User: How can a small protein grip a site that mixes greasy side chains, charges and backbone groups needing hydrogen bonds? The target is an NADPH-dependent FMN reductase-like domain-containing protein from Eubacteriales.

Target: MKKVIECDGLIIGTPVYLNNMSGVLKNFFDRTCSWFHRTPVSQKPTLLLANTQGSGIKKTLNSVKEVMIQWGVCLTGSISRNGRNFNKPIKRHELKNFITSVNLNGYEYIPSFKEIYTYNVQRTLATNVFPVDKKYWEENNLIDSVYFKSAKINLIKKFYGNALYKFLCKVIKPIEN

Starting minibinder: MSEDDLKIEGKKLTIIYEDIDGNLRIDPKLEASAPPMTIEEAEKYIQEELLELFLRALKRRQKQ

The predicted pose of the binder on its target:
């Protein structure tokens, strides 16, 4: 845990087995479910690796990407090989985004609409539902923006994020004990 | 961007993977005091990790 939090760049490797990530990696993600709400690895530059003798790379990478979106990392890309090209040398363009992001400490990341959506769901839950999350989000100045402040957000994404947050705050009420 | 701009200097990289015995590993590869990693060293490191993941997939398939 500490090594994952303290690193400058994170690499997550999984073999592809039956169109899915390894069971050990999935168990690790399940045990870190609090990172969904109070992420210690937000905006960390992250590279995904997958290798298979057959098919299933795309579905496996998408499953890991779903976790990475919830963690709020800087997704810099993925590198994969299969049984036909497993010995193909790594090309520099496959590393460019990761290395650039590591050197920038994750600054200037451009989040997708899905990442904006996920952030503002978490933002609403922190504001309206979970007091422990609210304290964390307030102390880290996360509540007043549509995404992590180190990122580059265009006007359309800012409008989407603010509109989404406003809507969610109307429909998700504080939970009474 | 030039190839000279693609350097990793004094940065800590951590990999999360399943090793050959099926255990989760969290392995730091660089320390802040280590020499700068060249792009060629990063290419080699990533290549070796991809091969390990491939061999893991083969081993698990043969056991099934």
């Amino acid at each position: 845990m500490k090594k994952v939090i303290e690193c400058d760049g994170l690499i997550i490797g999984t073999p592809v087995y039956l169109n899915n990530m390894s069971g050990v990696l999935k168990n690790f993600f399940d045990r870190t479910c609090s990172w969904f709400h109070r992420t210690p690895v937000s905006q960390k530059p992250t590279l995904l690796l997958a290798n298979t003798q057959g098919s299933g790379i795309k579905k496996t990478l998408n499953s890991v990407k779903e976790v990475m979106i919830q963690w709020g990392v800087c997704l810099t890309g993925s590198i994969s090989r299969n049984g036909r090209n497993f010995n193909k040398p790594i090309k520099r363009h496959e590393l460019k985004n990761f290395i650039t992001s590591v050197n920038l400490n994750g600054y200037e990341y451009i989040p997708s609409f899905k990442e904006i959506y996920t952030y503002n769901v978490q933002r609403t839950l922190a504001t309206n539902v979970f007091p422990v999350d609210k304290k964390y989000w307030e102390e880290n100045n996360l509540i007043d923006s549509v995404y992590f402040k180190s990122a580059k957000i265009n006007l359309i994404k800012k409008f989407y994020g603010n509109a989404l947050y406003k809507f969610l705050c109307k429909v998700i009420k504080p939970i009474e004990n | 961007m030039s190839e000279d701009d693609l350097k990793i200097e004094g940065k800590k990289l951590t990999i999360i993977y399943e090793d050959i015995d099926g255990n989760l590993r969290i392995d730091p590869k660089l320390e802040a005091s280590a020499p700068p990693m060249t792009i060629e060293e990063a290419e080699k490191y990533i290549q070796e990790e991809l091969l390990e993941l491939f061999l893991r997939a083969l081993k698990r398939r043969q056991k099934q």

Expert: The 64-residue binder pairs its first strand with a target strand, while its second strand and helix cover the surface on either side. All structures and binding effects here come from computation rather than measurement.

User: What does L24F+L53S do? Second-strand L24 touches target V24, L25 and F28; helix residue L53 touches target G13, T14, P15 and L49.

Expert: The mutant scores below the start, which remains the working design. No reliable pose emerges. Phenylalanine may crowd its site, or serine may sacrifice packing.

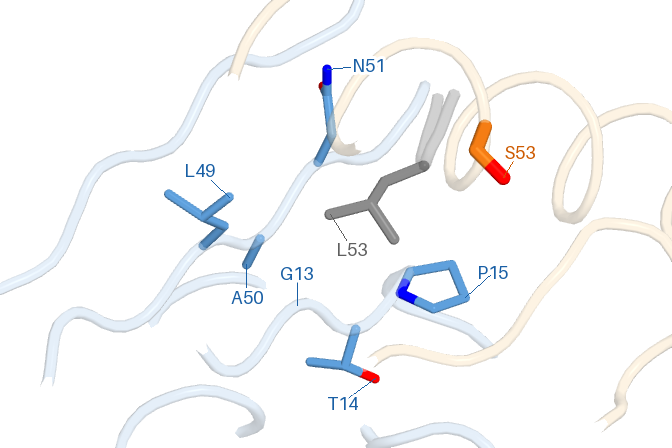
L53S, overlaid on the earlier pose near target P15 and L49, with the old side chain gray, the new orange and target residues blue. The close-ups each come from a single predicted structure, whose polar contacts are dashed; the description keeps to bonds found in a majority of the models.

User: And L13K+Q47V? First-strand L13 contacts target G9, F98 and V102; helix residue Q47 hydrogen-bonds to the target backbone at F86 and I90.

Expert: Predicted affinity decreases sharply, and placement is uncertain. Burying a charge and removing hydrogen bonds could both contribute.

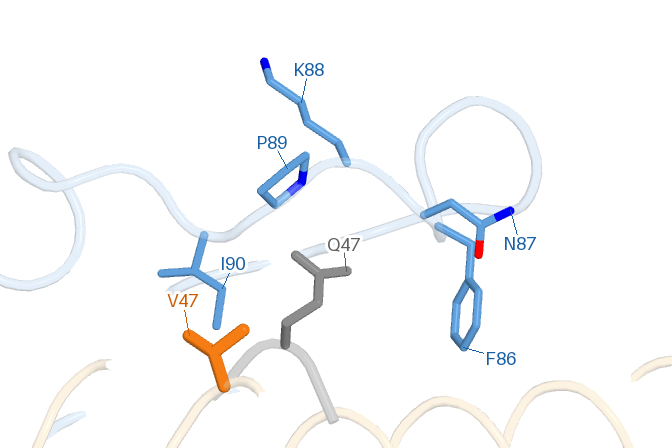
Q47V beside target F86 through I90.

User: Helix residue R56 rests on target P15. What about R56F?

Expert: The score is essentially unchanged, so arginine stays. Phenylalanine finds no lasting contact, suggesting this position contributes little.

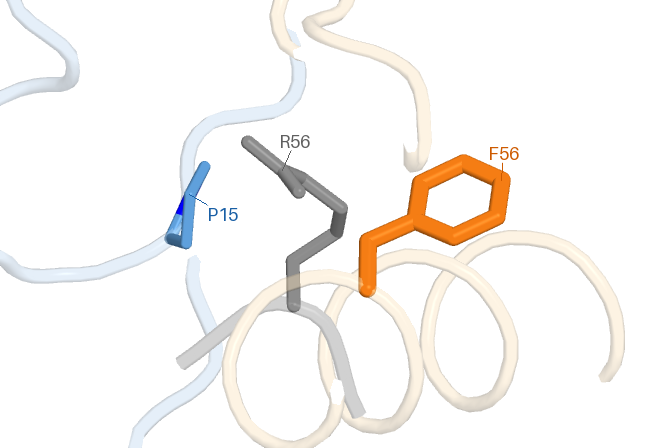
R56F beside target P15.

User: What about L50E? This helix leucine touches target I79, and its backbone bonds to target N51.

Expert: It is expected to reduce affinity. The pose is unresolved, but a carboxylate probably suits this nonpolar spot poorly.

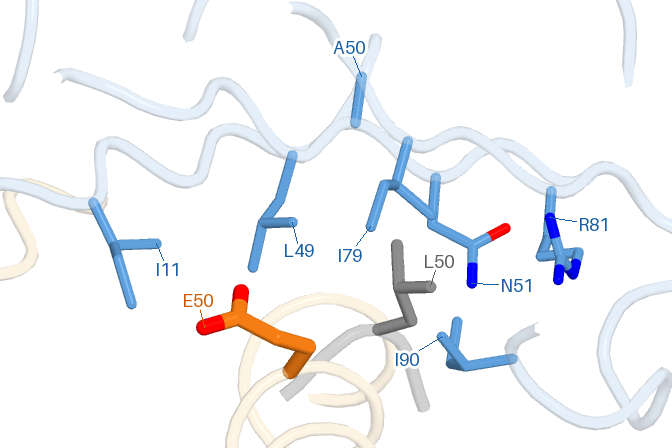
L50E, overlaid on the earlier pose near target L49, N51 and I79.

User: And K12S+L55K? First-strand K12 makes backbone bonds with target D8 and G9; helix residue L55 has no persistent partner.

Expert: Predicted affinity increases greatly, making this the working design. S12 keeps the pairing and adds hydrogen bonds to target D8, while K55 grazes target N87. The hydroxyl may secure the strand's end, though neither substitution is tested alone.

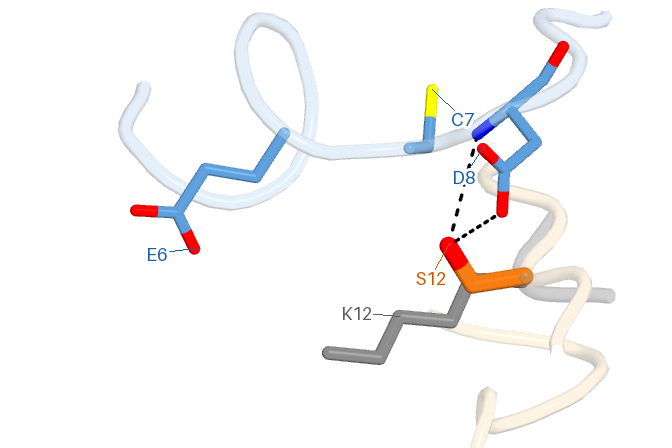
K12S beside target E6, C7 and D8.

User: What about L13H+I16F? L13 lies against target F98 and V102, and its strandmate I16 against target V4, L10, I12 and F28.

Expert: This scores far below the working design, without a dependable pose. Histidine may be too polar, or phenylalanine too bulky, for these hydrophobic sites.

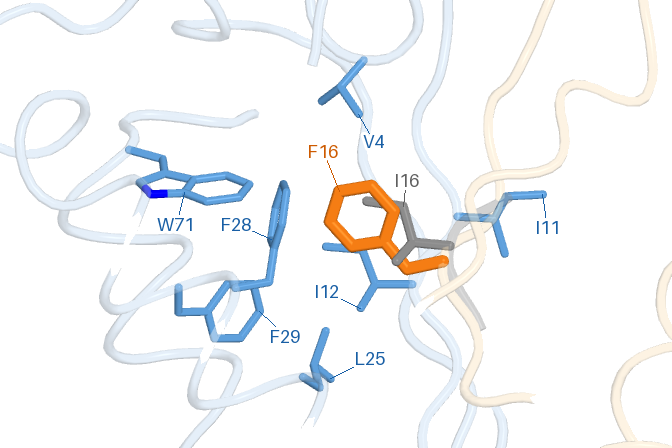
I16F among target V4, I12 and F28.

User: And L53Y+R61L, on the helix? L53 now only brushes target L49; R61 touches target T52 and bonds to target N51's backbone.

Expert: The mutant is expected to be a stronger binder and becomes the working design. Y53 packs against target L49, L61 meets target T52 and Q53, and binder Q64 gains a hydrogen bond to target Y17. Together they may seat the helix more closely.

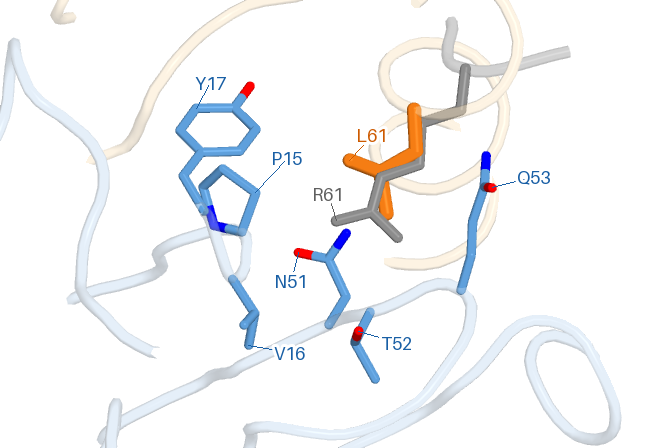
R61L near target N51, T52 and Q53.

User: What about E18D+L50I? First-strand E18 touches target P15 and V24 and hydrogen-bonds to target Y17 and S22; L50 now contacts target L49 and I90.

Expert: The pair is inferior by the score. I50 adds target I79, but D18 loses target Y17 and V24, perhaps because aspartate is too short.

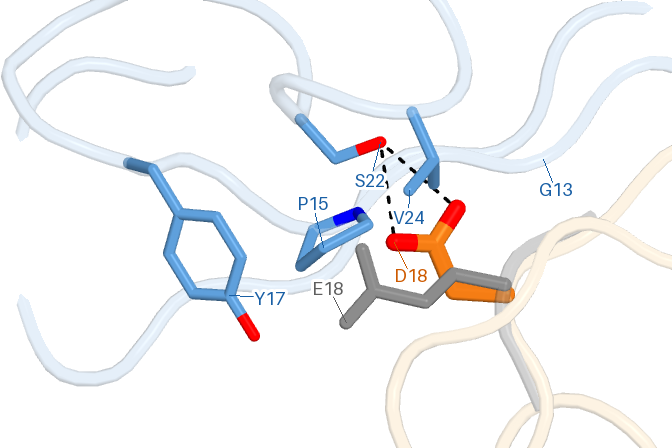
E18D near target P15, Y17, S22 and V24.

User: And I15T+L61Y? First-strand I15 sits on target I11, and L61 on target T52 and Q53.

Expert: A much weaker binder is expected. T15 still touches target I11, but Y61 has no stable partner. Threonine offers less nonpolar surface, and tyrosine may not fit leucine's place.

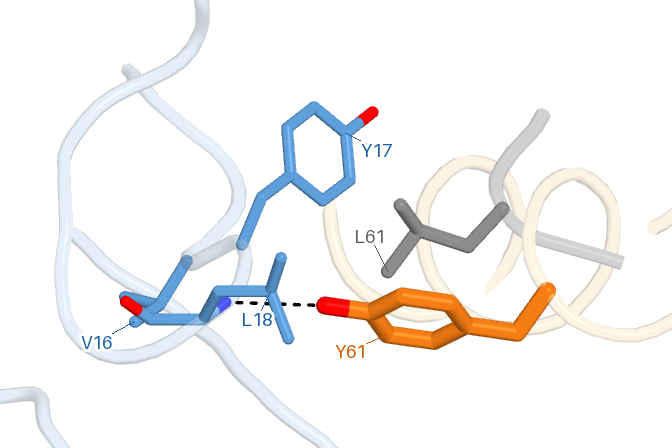
L61Y near target V16, Y17 and L18, with the old binder overlaid on the new pose.

User: What about I15Y+N23S? I15 contacts target I11, while second-strand N23 skims target V24.

Expert: Predicted affinity decreases steeply. Both contacts persist, so they don't explain the drop, although binder Q64 loses its bond to target Y17. A ring at 15 may fit awkwardly.

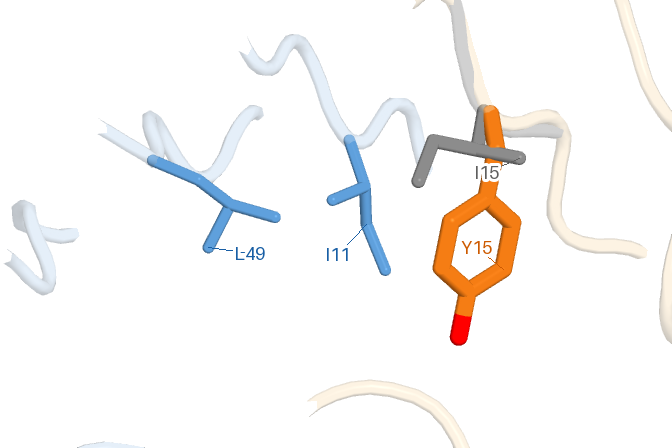
I15Y beside target I11 and L49.

User: Helix residue L58 leans on target F86. What does L58W do?

Expert: It is expected to enhance affinity and joins the working design. W58 spans target Q53, G83 and F86, and binder A57 gains a backbone bond to target N51. The broad indole probably covers surface that leucine cannot reach.

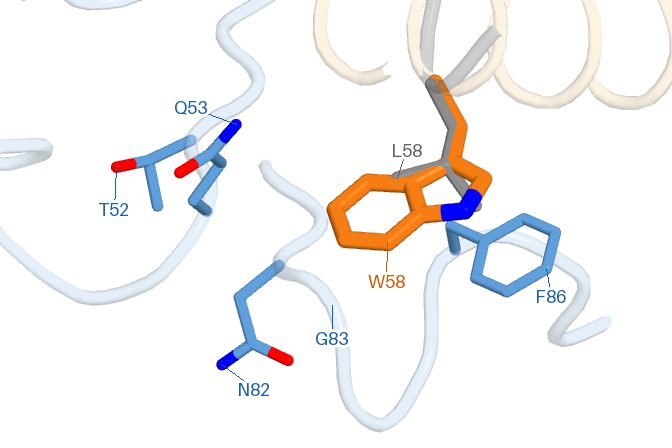
L58W near target Q53, G83 and F86.

User: And L24Y, where leucine meets target V24, L25 and F28?

Expert: It scores below the working design. Y24 loses target L25, and binder I26 loses target F28. An aromatic ring may disturb this cluster, consistent with the mutant containing L24F.

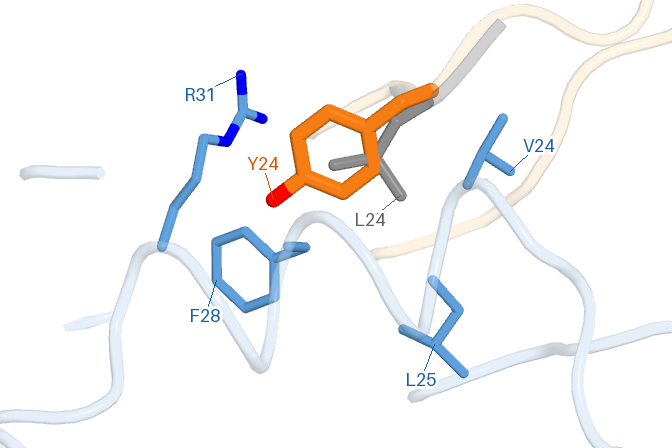
L24Y near target V24, L25 and F28.

User: What about Y17F+L51F? The binder's first-strand Y17 grazes target G13, and helix residue L51 touches target N87.

Expert: Predicted affinity decreases. F51 additionally reaches target K88 and P89, and F17 still grazes target G13, but binder I26 loses target F28. These contacts give no clear explanation.

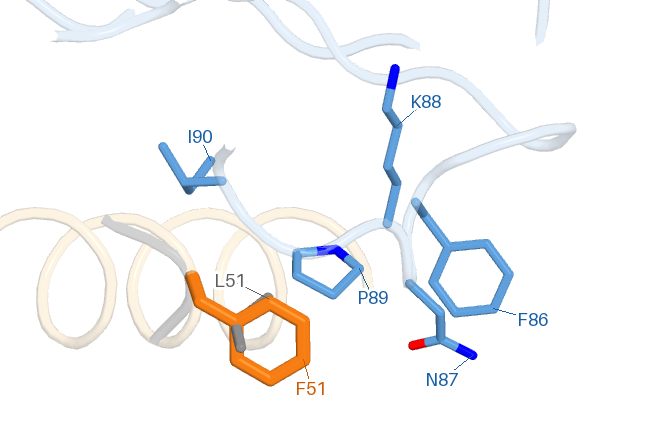
L51F beside target N87, K88 and P89.

User: And I39L+I46L? Both helix isoleucines contact target I99, and I46 also meets target L95.

Expert: The mutant scores about level, so both isoleucines stay. L39 only brushes target I99, while L46 adds target F98; the changes may offset each other.

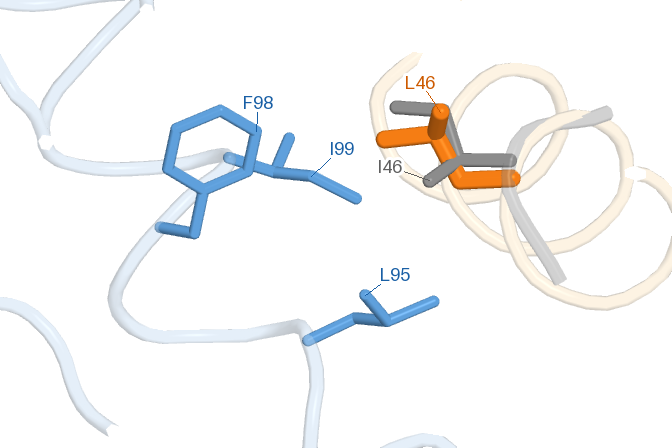
I46L among target L95, F98 and I99.

User: What about I15F+E18Y? I15 rests on target I11, and E18 hydrogen-bonds to target Y17 and S22.

Expert: By the score, this is far inferior. F15 adds target L49, but Y18 makes neither hydrogen bond. Lost polar pairing, crowding at 15, or both may be responsible.

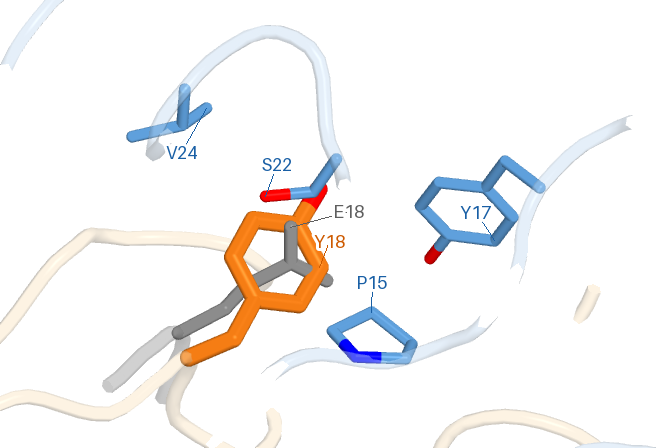
E18Y near target P15, Y17, S22 and V24.

User: And S12Y, where serine's hydroxyl bonds to target D8?

Expert: This is expected to be a weaker binder. Y12 retains the backbone pairing and touches target C7, but the side-chain bonds to target D8 disappear, suggesting that the short hydroxyl matters.

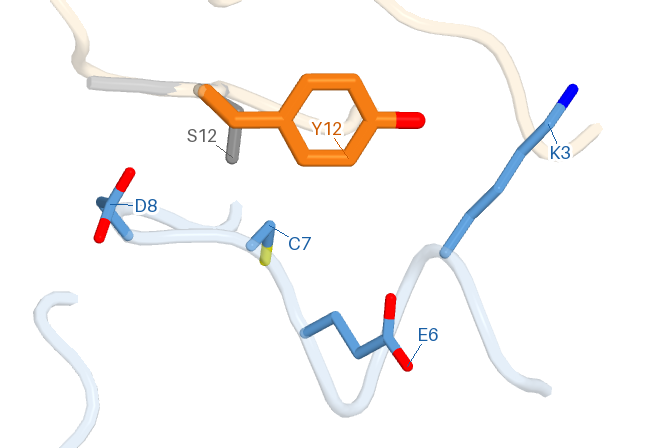
S12Y beside target C7 and D8.

User: Which design ranks highest overall?

Expert: The one carrying K12S+L53Y+L55K+L58W+R61L, which scores far above the start and has a confidently predicted interface.

Final sequence: MSEDDLKIEGKSLTIIYEDIDGNLRIDPKLEASAPPMTIEEAEKYIQEELLEYFKRAWKRLQKQ

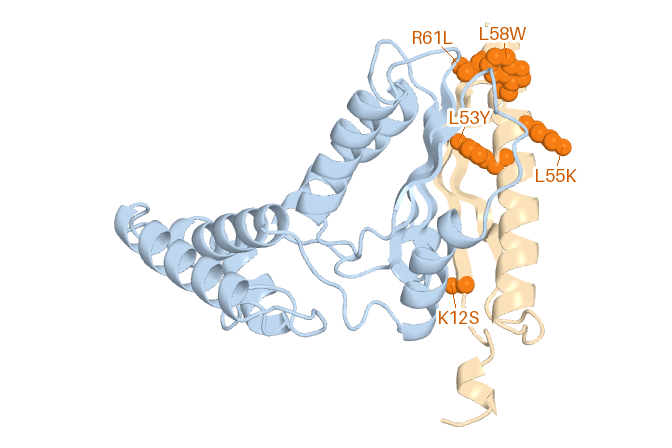
The final complex, with the target pale blue, the binder pale orange and side chains differing from the start as orange spheres.

User: What does this target want from a binder?

Expert: The predictions favor a strand paired with the target backbone from D8 to G13, with polar anchors at both ends: serine at binder position 12 for target D8, and glutamate at 18 for target Y17 and S22. Aliphatic binder residues L13, I15, I16 and L24 suit the hydrophobic surface around target F98, I11 and F28.

Along the binder's helix, they favor nonpolar residues at 46 and 50, glutamine at 47 for target I90's backbone, and tryptophan at 58 against target F86. Tyrosine at 53 and leucine at 61 are favored as a pair.

They argue against rings at binder positions 12, 15, 16, 24 and 61, charges at 13 and 50, and shortening or replacing E18. Most of these cautions come from paired substitutions, so the firmest are those against S12Y, L24Y and L50E.